The target, ribonuclease VapC: MTSGSALFDTNILIDLFSGRREAKQALEAWPPQNAISLITWMEVMVGAKKYHQEQRTRMALSTFNIINISQDIAERSVALRQEYKLKLPDAIILATAQLHRLELITRNTKDFAGIPGVVTPYELHPE

The starting antibody Fv: VH: EVQLVQSGAEVKKPGSSVKVSCKASGYTFTKVYIHWVRQAPGQGLEWIGEIGNNDTEPNYNQKFKDRATLTVDKSTSTAYMELSSLRSEDTAVYYCAREEITKLFFTGMDIWGQGTLVTVSS VL: DIQMTQSPSSVSASVGDRVTITCKASQGIGRNLAWYQQKPGKSPKLLIYAADNLQSGVPSRFSDSGSGTDFTLTISSLQPEDFATYFCQQDHSDPYTFGGGTKVEIK

Predicted complex (target, then binder):
Amino acid sequence: MTSGSALFDTNILIDLFSGRREAKQALEAWPPQNAISLITWMEVMVGAKKYHQEQRTRMALSTFNIINISQDIAERSVALRQEYKLKLPDAIILATAQLHRLELITRNTKDFAGIPGVVTPYELHPE
Amino acid sequence: EVQLVQSGAEVKKPGSSVKVSCKASGYTFTKVYIHWVRQAPGQGLEWIGEIGNNDTEPNYNQKFKDRATLTVDKSTSTAYMELSSLRSEDTAVYYCAREEITKLFFTGMDIWGQGTLVTVSS
Amino acid sequence: DIQMTQSPSSVSASVGDRVTITCKASQGIGRNLAWYQQKPGKSPKLLIYAADNLQSGVPSRFSDSGSGTDFTLTISSLQPEDFATYFCQQDHSDPYTFGGGTKVEIK
């Protein structure tokens, strides 16, 4: 049982909303105050184009602690992008986790390799 | 304890309307979807639609869109389904059912009302 | 609309038997499938949601396998209280259609 708090990356939420048990288990491994970056909210909402799914997606996202992009997060994002050569969305998500003292939960092993405070709870296999 | 209690059986003439109520006890409607499902005698289940709260648009099975109206009164924790222009083939038991809004996208209808028999006959 | 085809329409079984019920979607639904149990004169009861998530309070003898279009509900050792009609439902896209039902009867 994990006692800390977690910030969930976009790919975990996409898996969760697709009904993946692995994603559900990953969320359940952490206390129920599950956090996401505003960037993750935006990325998930961009993908929710179907009529009823936009409203359902908004309601599901409302059950998360949504963390806005403060000036401090913005400045750290710039530094993280420069240090690790991350794409800006990833840098913002990582900066959010670091400044809020959260573990970043993601399937993105390649872009976050070697970065402290990043947890990869599962890998997806075809089918 | 969470329950959904529906209004009593109704006998209606063709062409009329029926409004079935579904009252929640033990919780509020702020974090749920209320679904409406019907079952004709000896038949399977047919989804009519869903509604989240007063500020959201109901989502209807297209088959019923022109005749069904789903509403919620948060102050009384009561959902309503109105079906107009009734025909004999609308004779069925009408159920309301709750789906909790969670981090999972779809979690199923875990609490069902007892059902309301609506009989449409001349 | 996504059509959900259940088979068989009925099955006769004895207590202790392994019972399987299949549900086929007319197009891919991912893992967006639920199973319901209904006894005569009663409301449906949720057994399984999101393909393989067992609802709280449902005995572990109930399980689901499959994804995409083909799903199977299994009752590993039938109990007297399991004689009922079973329905699958897809919740991938509206209208959220149900299968035709499978009646499990005592042999």
């Amino acid at each position: 049982m994990t006692s800390g708090s977690a910030l969930f990356d976009t790919n975990i939420l996409i898996d969760l909303f697709s009904g993946r048990r692995e994603a559900k288990q990953a969320l359940e491994a952490w206390p129920p105050q599950n956090a996401i970056s505003l960037i993750t909210w935006m990325e998930v909402m961009v993908g929710a184009k179907k009529y009823h799914q936009e409203q359902r997606t908004r309601m599901a996202l409302s059950t998360f602690n949504i963390i806005n992009i403060s000036q401090d997060i913005a400045e750290r994002s710039v530094a993280l992008r420069q240090e690790y050569k991350l794409k800006l969305p990833d840098a913002i998500i990582l900066a959010t986790a670091q400044l809020h003292r959260l573990e970043l939960i993601t399937r993105n092993t390649k872009d976050f390799a070697g970065i402290p405070g990043v947890v990869t709870p599962y890998e997806l296999h075809p089918e | 304890e969470v329950q959904l209690v529906q209004s009593g059986a109704e006998v209606k003439k063709p062409g009329s309307s029926v409004k079935v109520s579904c009252k929640a006890s033990g919780y509020t409607f702020t974090k749920v979807y209320i679904h409406w499902v019907r079952q004709a005698p000896g038949q399977g289940l047919e989804w009519i639609g869903e509604i989240g709260n007063n500020d959201t648009e109901p989502n209807y099975n297209q088959k019923f869109k022109d005749r069904a109206t789903l509403t919620v009164d948060k102050s009384t924790s009561t959902a309503y389904m109105e079906l107009s222009s009734l025909r004999s083939e609308d004779t069925a038991v009408y159920y309301c059912a709750r789906e909790e809004i969670t981090k999972l996208f779809f979690t199923g209808m875990d609490i069902w009302g007892q059902g309301t028999l609506v009989t449409v006959s001349s | 609309d996504i059509q959900m085809t259940q088979s068989p329409s009925s099955v006769s079984a004895s207590v202790g038997d392994r019972v399987t019920i299949t549900c086929k979607a007319s197009q891919g639904i991912g893992r967006n499938l639920a199973w319901y149990q209904q006894k005569p004169g009663k409301s449906p009861k949720l057994l399984i949601y999101a393909a393989d998530n067992l609802q709280s309070g449902v005995p572990s003898r109930f399980s689901d396998s499959g994804s995409g279009t083909d799903f199977t509900l299994t009752i590993s050792s039938l109990q007297p209280e399991d004689f009922a009609t079973y329905f699958c439902q897809q919740d991938h896209s509206d209208p959220y259609t149900f299968g035709g039902g499978t009646k499990v009867e005592i042999k």

The site was largely helical and centred on VapC Arg56, which formed salt bridges with VH Glu50 and VH Glu99 and lay against VH Tyr33, VH Phe105 and VH Phe106. CDR-H3 also reached Leu16, Phe17, Met59 and Phe64, while VL met Gly19, Arg20, His52 and Gln53.

Antibody residues are marked VH or VL and numbered sequentially along each chain, and unmarked residues belong to VapC. Each variant was made from, and compared with, the best design so far, called the template. All structures and outcomes here are computed predictions, plausible but untested by experiment.

## Variant 1: VH 101

VH Ile101→His, in CDR-H3, was predicted to be damaging and was dropped. The isoleucine had rested against Met59, whereas the histidine could not be placed reliably. A polar ring may be a poor partner for methionine, though the uncertain geometry left that open.

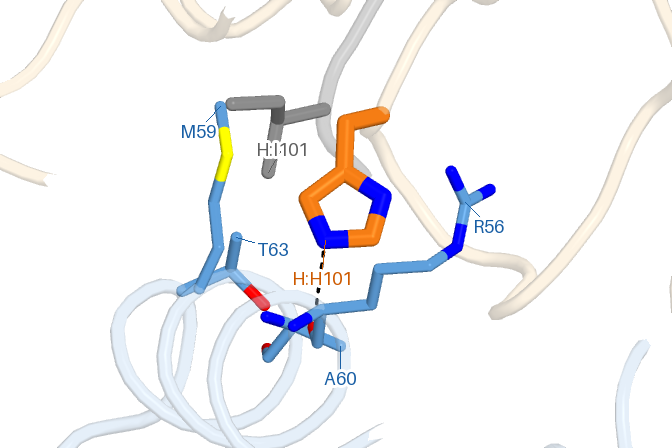
VH Ile101→His, with the old side chain in gray, the new in orange, and VapC Arg56, Met59, Ala60 and Thr63 in blue. Dashes in these pictures mark polar contacts in a single prediction; the text goes by what most predictions agree on, which may be fewer bonds.

## Variant 2: VL 94

In CDR-L3, VL Asp94→Ser was predicted to be strongly advantageous and became the template. Both residues lay against His52, but the aspartate's hydrogen bond to that histidine gave way to a main-chain pairing with Tyr51. Hydrogen bonds to the target backbone also appeared from VH Tyr33 to Arg56, VH Asn59 to His52 and VL Arg31 to Ser18. The smaller, neutral residue probably let the Fv settle more closely.

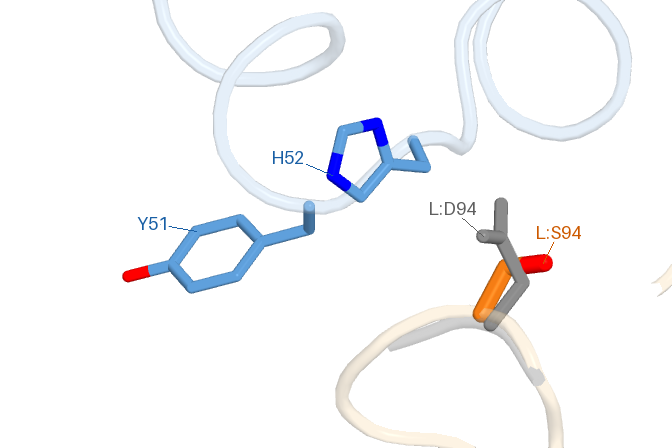
VL Asp94→Ser beside Tyr51 and His52, with the old binder superposed on the new pose.

## Variant 3: VL 49 and 92

Pairing framework VL Tyr49→Gly with VL His92→Phe in CDR-L3 was damaging in the prediction, so the template stood. The tyrosine had only grazed Lys24, and glycine made no stable contact. Phenylalanine preserved the histidine's packing against Tyr51 and backbone bond to Gln53. The losses lay elsewhere: VH Asn59 released His52, VL Arg31 left Arg20, and VL Asp91 lost its bond to Gln53. Either substitution could have been responsible.

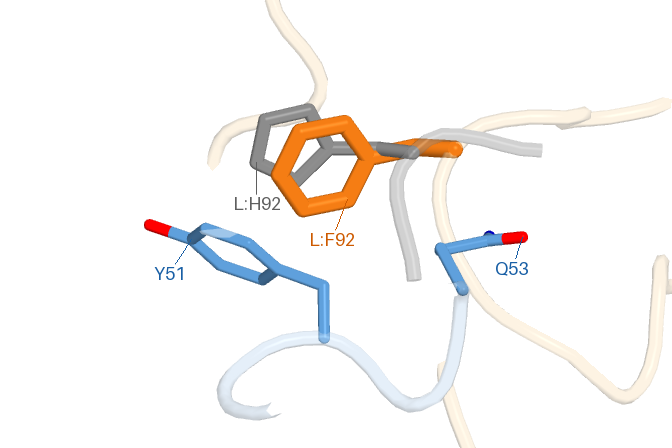
VL His92→Phe with Tyr51 and Gln53.

## Variant 4: VH 50

VH Glu50→Asp, in CDR-H2, was predicted to be severely damaging and was discarded. The salt bridge to Arg56 survived, and VH Glu57 gained a backbone bond to Gln55. However, hydrogen bonds from VH Asn59 to His52, VL Asn32 to Gly19 and VL Ser94 to Tyr51 disappeared. Holding the arginine with a shorter acid may have pulled the surrounding loops out of register.

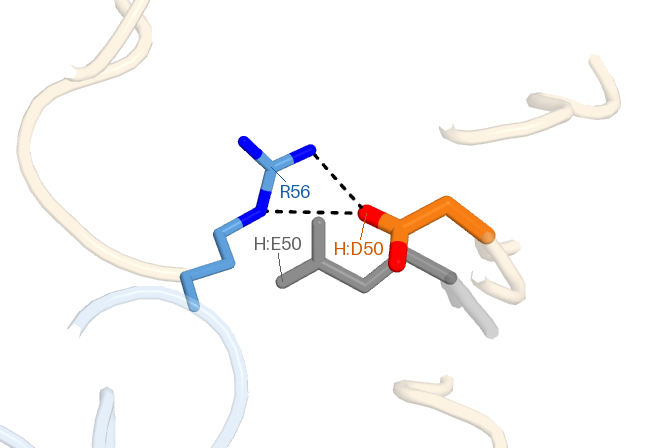
VH Glu50→Asp next to Arg56.

## Variant 5: VH 33

The CDR-H1 substitution VH Tyr33→Leu was predicted to be advantageous and was carried forward. Leucine gave up the tyrosine's hydrogen bond to the Arg56 backbone, kept the packing against Arg56 and Met59, and added Gln55. VH Thr56 bonded to Gln55, VL Asp91 bonded to Arg56, and VH Ile101 reached Ala60. The VH Glu50 salt bridge and the VL Asn32 bond to Gly19 were lost, suggesting that the fit around a compact hydrophobic residue outweighed them.

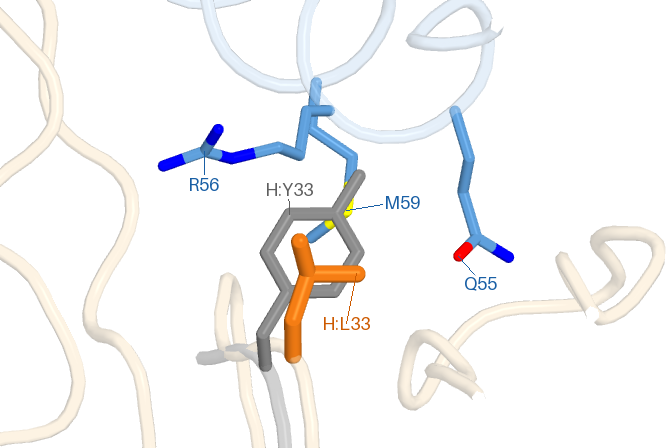
VH Tyr33→Leu among Gln55, Arg56 and Met59.

## Variant 6: VH 31 and VL 53

Together, VH Lys31→Asn in CDR-H1 and VL Asn53→Glu in CDR-L2 were predicted to be tolerated, without gain, and neither was kept. The lysine's packing against Thr63 dwindled to glancing contacts with Met59, Ser62 and Thr63. The glutamate replaced a hydrogen bond to Arg21 with salt bridges to Arg21 and Lys24, while VL Arg31 left Arg20. Better charge pairing and poorer packing may have cancelled.

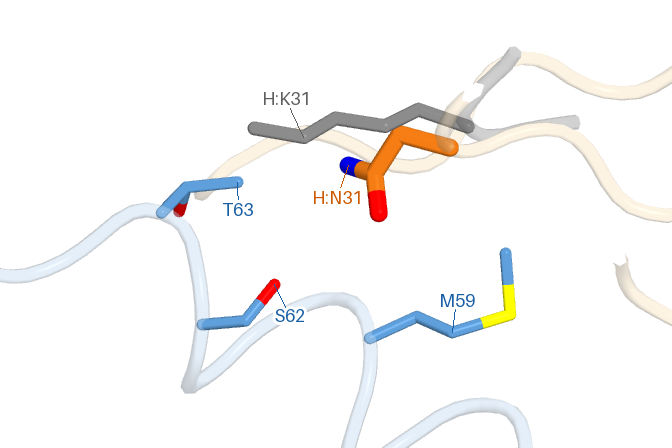
VH Lys31→Asn near Met59, Ser62 and Thr63.

## Variant 7: VH 103 and 106

Within CDR-H3, VH Lys103→Ile plus VH Phe106→Glu was predicted to be highly damaging, leaving the template unchanged. The lysine had lain along Leu27, Asn34, Thr63 and Phe64, hydrogen-bonding to Asn34 and the backbones of Pro32 and Thr63. The phenylalanine had covered Phe17 and Arg56. Neither replacement had a dependable modelled position. Isoleucine lacks lysine's reach and polar tip, and a carboxylate would be costly to bury against Phe17, but these possible causes were not separated.

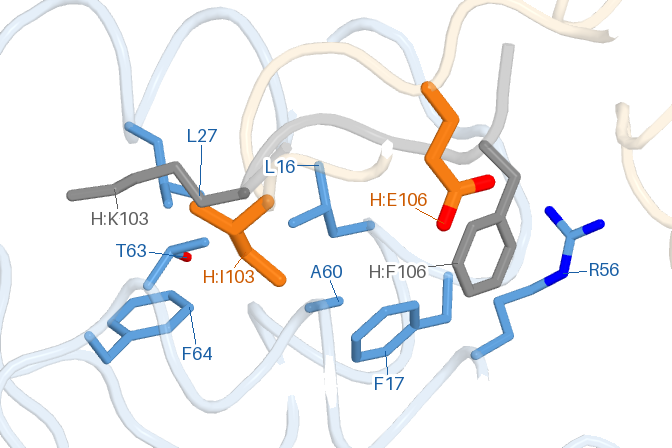
VH Lys103→Ile and VH Phe106→Glu with Leu16, Phe17, Leu27, Arg56, Ala60, Thr63 and Phe64.

## Variant 8: VH 50 and 105

Combining VH Glu50→Leu in CDR-H2 with VH Phe105→Gly in CDR-H3 was advantageous in the prediction, and both entered the template. The glutamate had by now only skimmed Gln55 and Arg56, whereas leucine packed against both. The phenylalanine had come to lie on Leu16, Gly19, Arg20 and Lys24, and glycine merely brushed Leu16.

VH Asn59 gained contact with Gln55 and VL Tyr96 bonded to Gln53, while VH Leu33 and VH Thr56 lost their Gln55 contacts and VH Lys103 its bond to the Thr63 backbone. Nonpolar packing, a less crowded CDR-H3, or both could explain the gain.

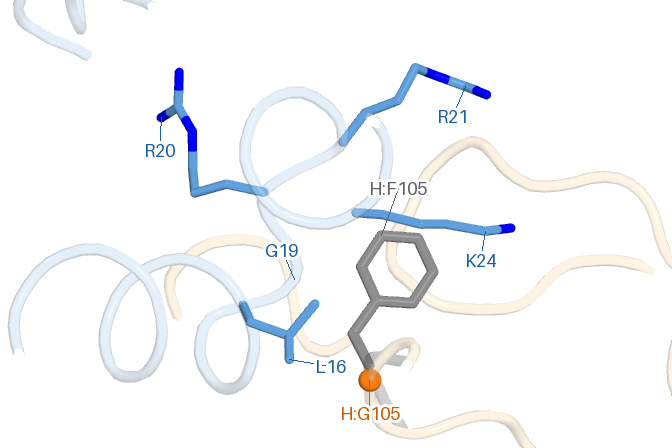
VH Phe105→Gly with Leu16, Gly19, Arg20, Arg21 and Lys24.

## Variant 9: VL 30 and 94

VL Gly30→Asp in CDR-L1 and VL Ser94→Thr in CDR-L3 were jointly predicted to be advantageous, giving a new template. Aspartate rested against Ser18, which glycine had scarcely reached. Threonine retained the serine's contacts with Tyr51 and His52 and added a hydrogen bond to the His52 backbone.

Further off, VH Phe106 reached Ala60, VL Tyr96 bonded to Arg56, and the positive charges of VL Arg31 and the target's Arg20 moved apart. VH Leu50 lost its packing against Arg56, and VL Asp91 its bond to Gln53. Both slightly larger side chains may have filled space, but their shares were unresolved.

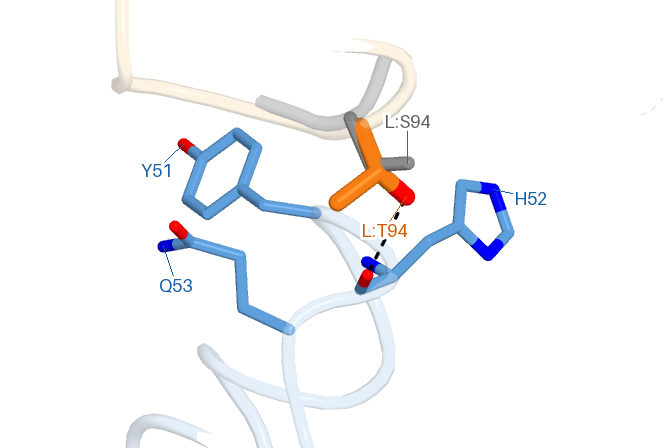
VL Ser94→Thr beside Tyr51, His52 and Gln53.

## Variant 10: VH 59

In CDR-H2, VH Asn59→Gly was predicted to be neutral and was not adopted. The hydrogen bond to the His52 backbone vanished, leaving only a faint contact with Gln55. New backbone bonds from VH Pro58 to Gln55 and VL Asp91 to Gln53 may have compensated.

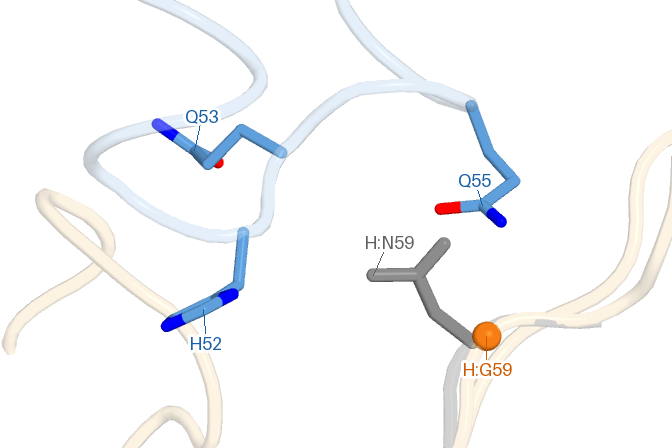
VH Asn59→Gly near His52, Gln53 and Gln55.

## Variant 11: VL 52

VL Asp52→Glu, in CDR-L2, was predicted to be tolerated but no better, so the aspartate stayed. The backbone bond to Arg21 persisted while the salt bridge became simple packing, and VL Arg31 drew near the like-charged Arg20. That salt bridge apparently contributed little on balance.

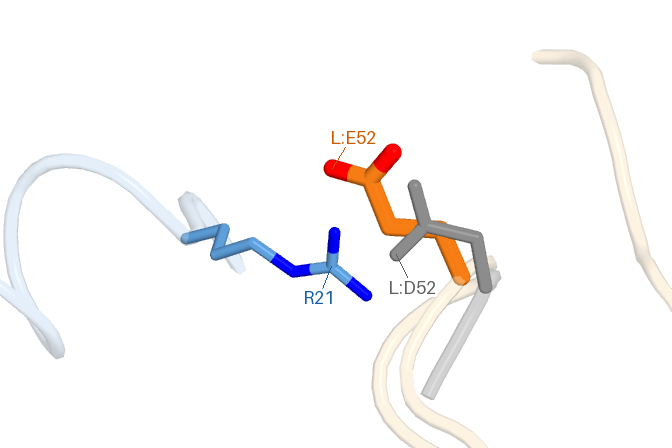
VL Asp52→Glu alongside Arg21.

## Variant 12: VL 30

The prediction for VL Asp30→Glu in CDR-L1 was neutral, and the template remained. Both acids leaned on Ser18, suggesting room for an extra methylene but nothing further for it to engage.

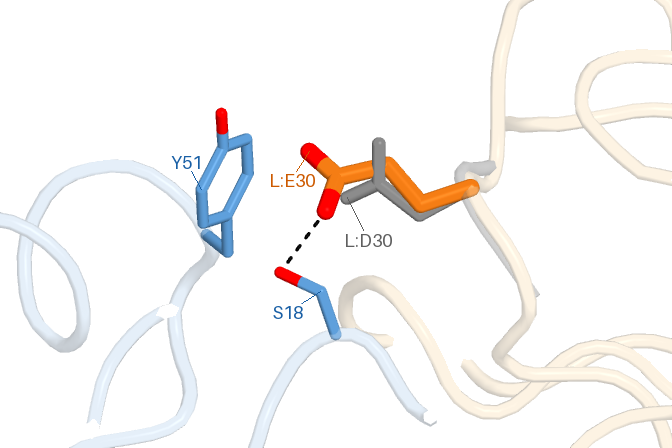
VL Asp30→Glu with Ser18 and Tyr51.

## Variant 13: VH 53

The CDR-H2 substitution VH Asn53→Met was predicted to be tolerated without benefit and was left out. Asparagine had hardly reached Met59, and methionine found no lasting partner, as might be expected at the rim of a site. In the other chain, VL Asn53 lost its hydrogen bond to Arg21 at no evident cost.

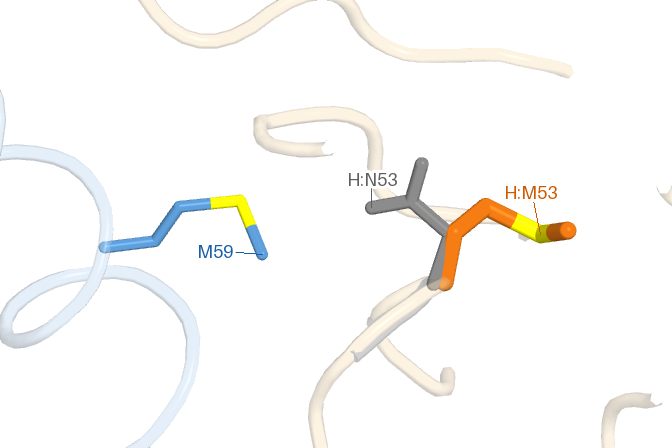
VH Asn53→Met near Met59.

## Variant 14: VH 106 and VL 30

VH Phe106→Tyr in CDR-H3 with VL Asp30→Asn in CDR-L1 was predicted to be neutral, and neither was retained. Tyrosine covered Phe17, Arg56 and Ala60 as phenylalanine had, and asparagine kept the aspartate's contact with Ser18. Shape probably mattered more here than the hydroxyl or the charge.

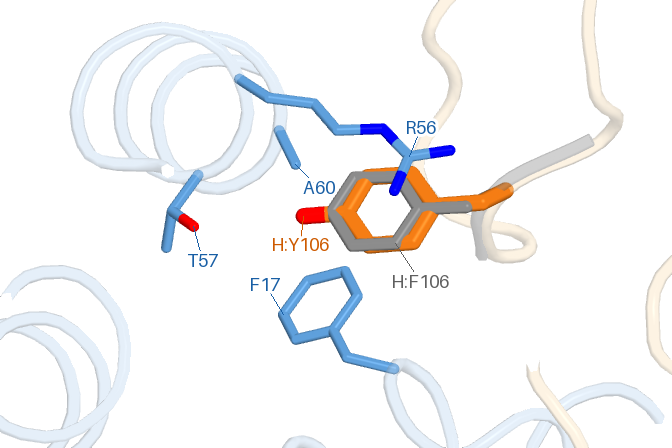
VH Phe106→Tyr among Phe17, Arg56, Thr57 and Ala60.

## The resulting design

Variant 9 was the best overall, predicted to be far better than the start, with a confidently modelled interface. It carried VH Tyr33→Leu, VH Glu50→Leu, VH Phe105→Gly, VL Gly30→Asp and VL Asp94→Thr, the last by way of serine.

Its sequence: VH: EVQLVQSGAEVKKPGSSVKVSCKASGYTFTKVLIHWVRQAPGQGLEWIGLIGNNDTEPNYNQKFKDRATLTVDKSTSTAYMELSSLRSEDTAVYYCAREEITKLGFTGMDIWGQGTLVTVSS VL: DIQMTQSPSSVSASVGDRVTITCKASQGIDRNLAWYQQKPGKSPKLLIYAADNLQSGVPSRFSDSGSGTDFTLTISSLQPEDFATYFCQQDHSTPYTFGGGTKVEIK

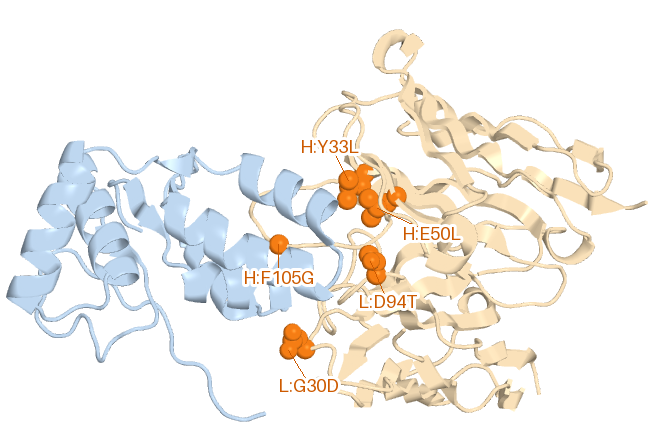
The final complex, with VapC in pale blue, the Fv in pale orange and the side chains that differ from the start as orange spheres.

## What VapC wants from a binder

The predictions favored enclosing Arg56 with both charge and packing: acids at VH 99 and VL 91, tyrosine at VL 96, an aromatic ring at VH 106, and leucine at VH 33, which shared Met59 with VH Ile101. Beyond that core, they favored a long, polar-tipped lysine at VH 103 reaching Pro32 and Asn34, and a small neutral residue at VL 94 pairing with the Tyr51 backbone. Leucine at VH 50 and glycine at VH 105 were favored as a pair, while VL 30, VL 52, VH 53 and VH 59 allowed some latitude.

The predictions argued against histidine at VH 101, aspartate at VH 50 or VL 94, and the combinations of VH Ile103 with VH Glu106 and VL Gly49 with VL Phe92. Keeping or adding a salt bridge did not by itself ensure a better design, and the fit of the surrounding loops appeared to count for more.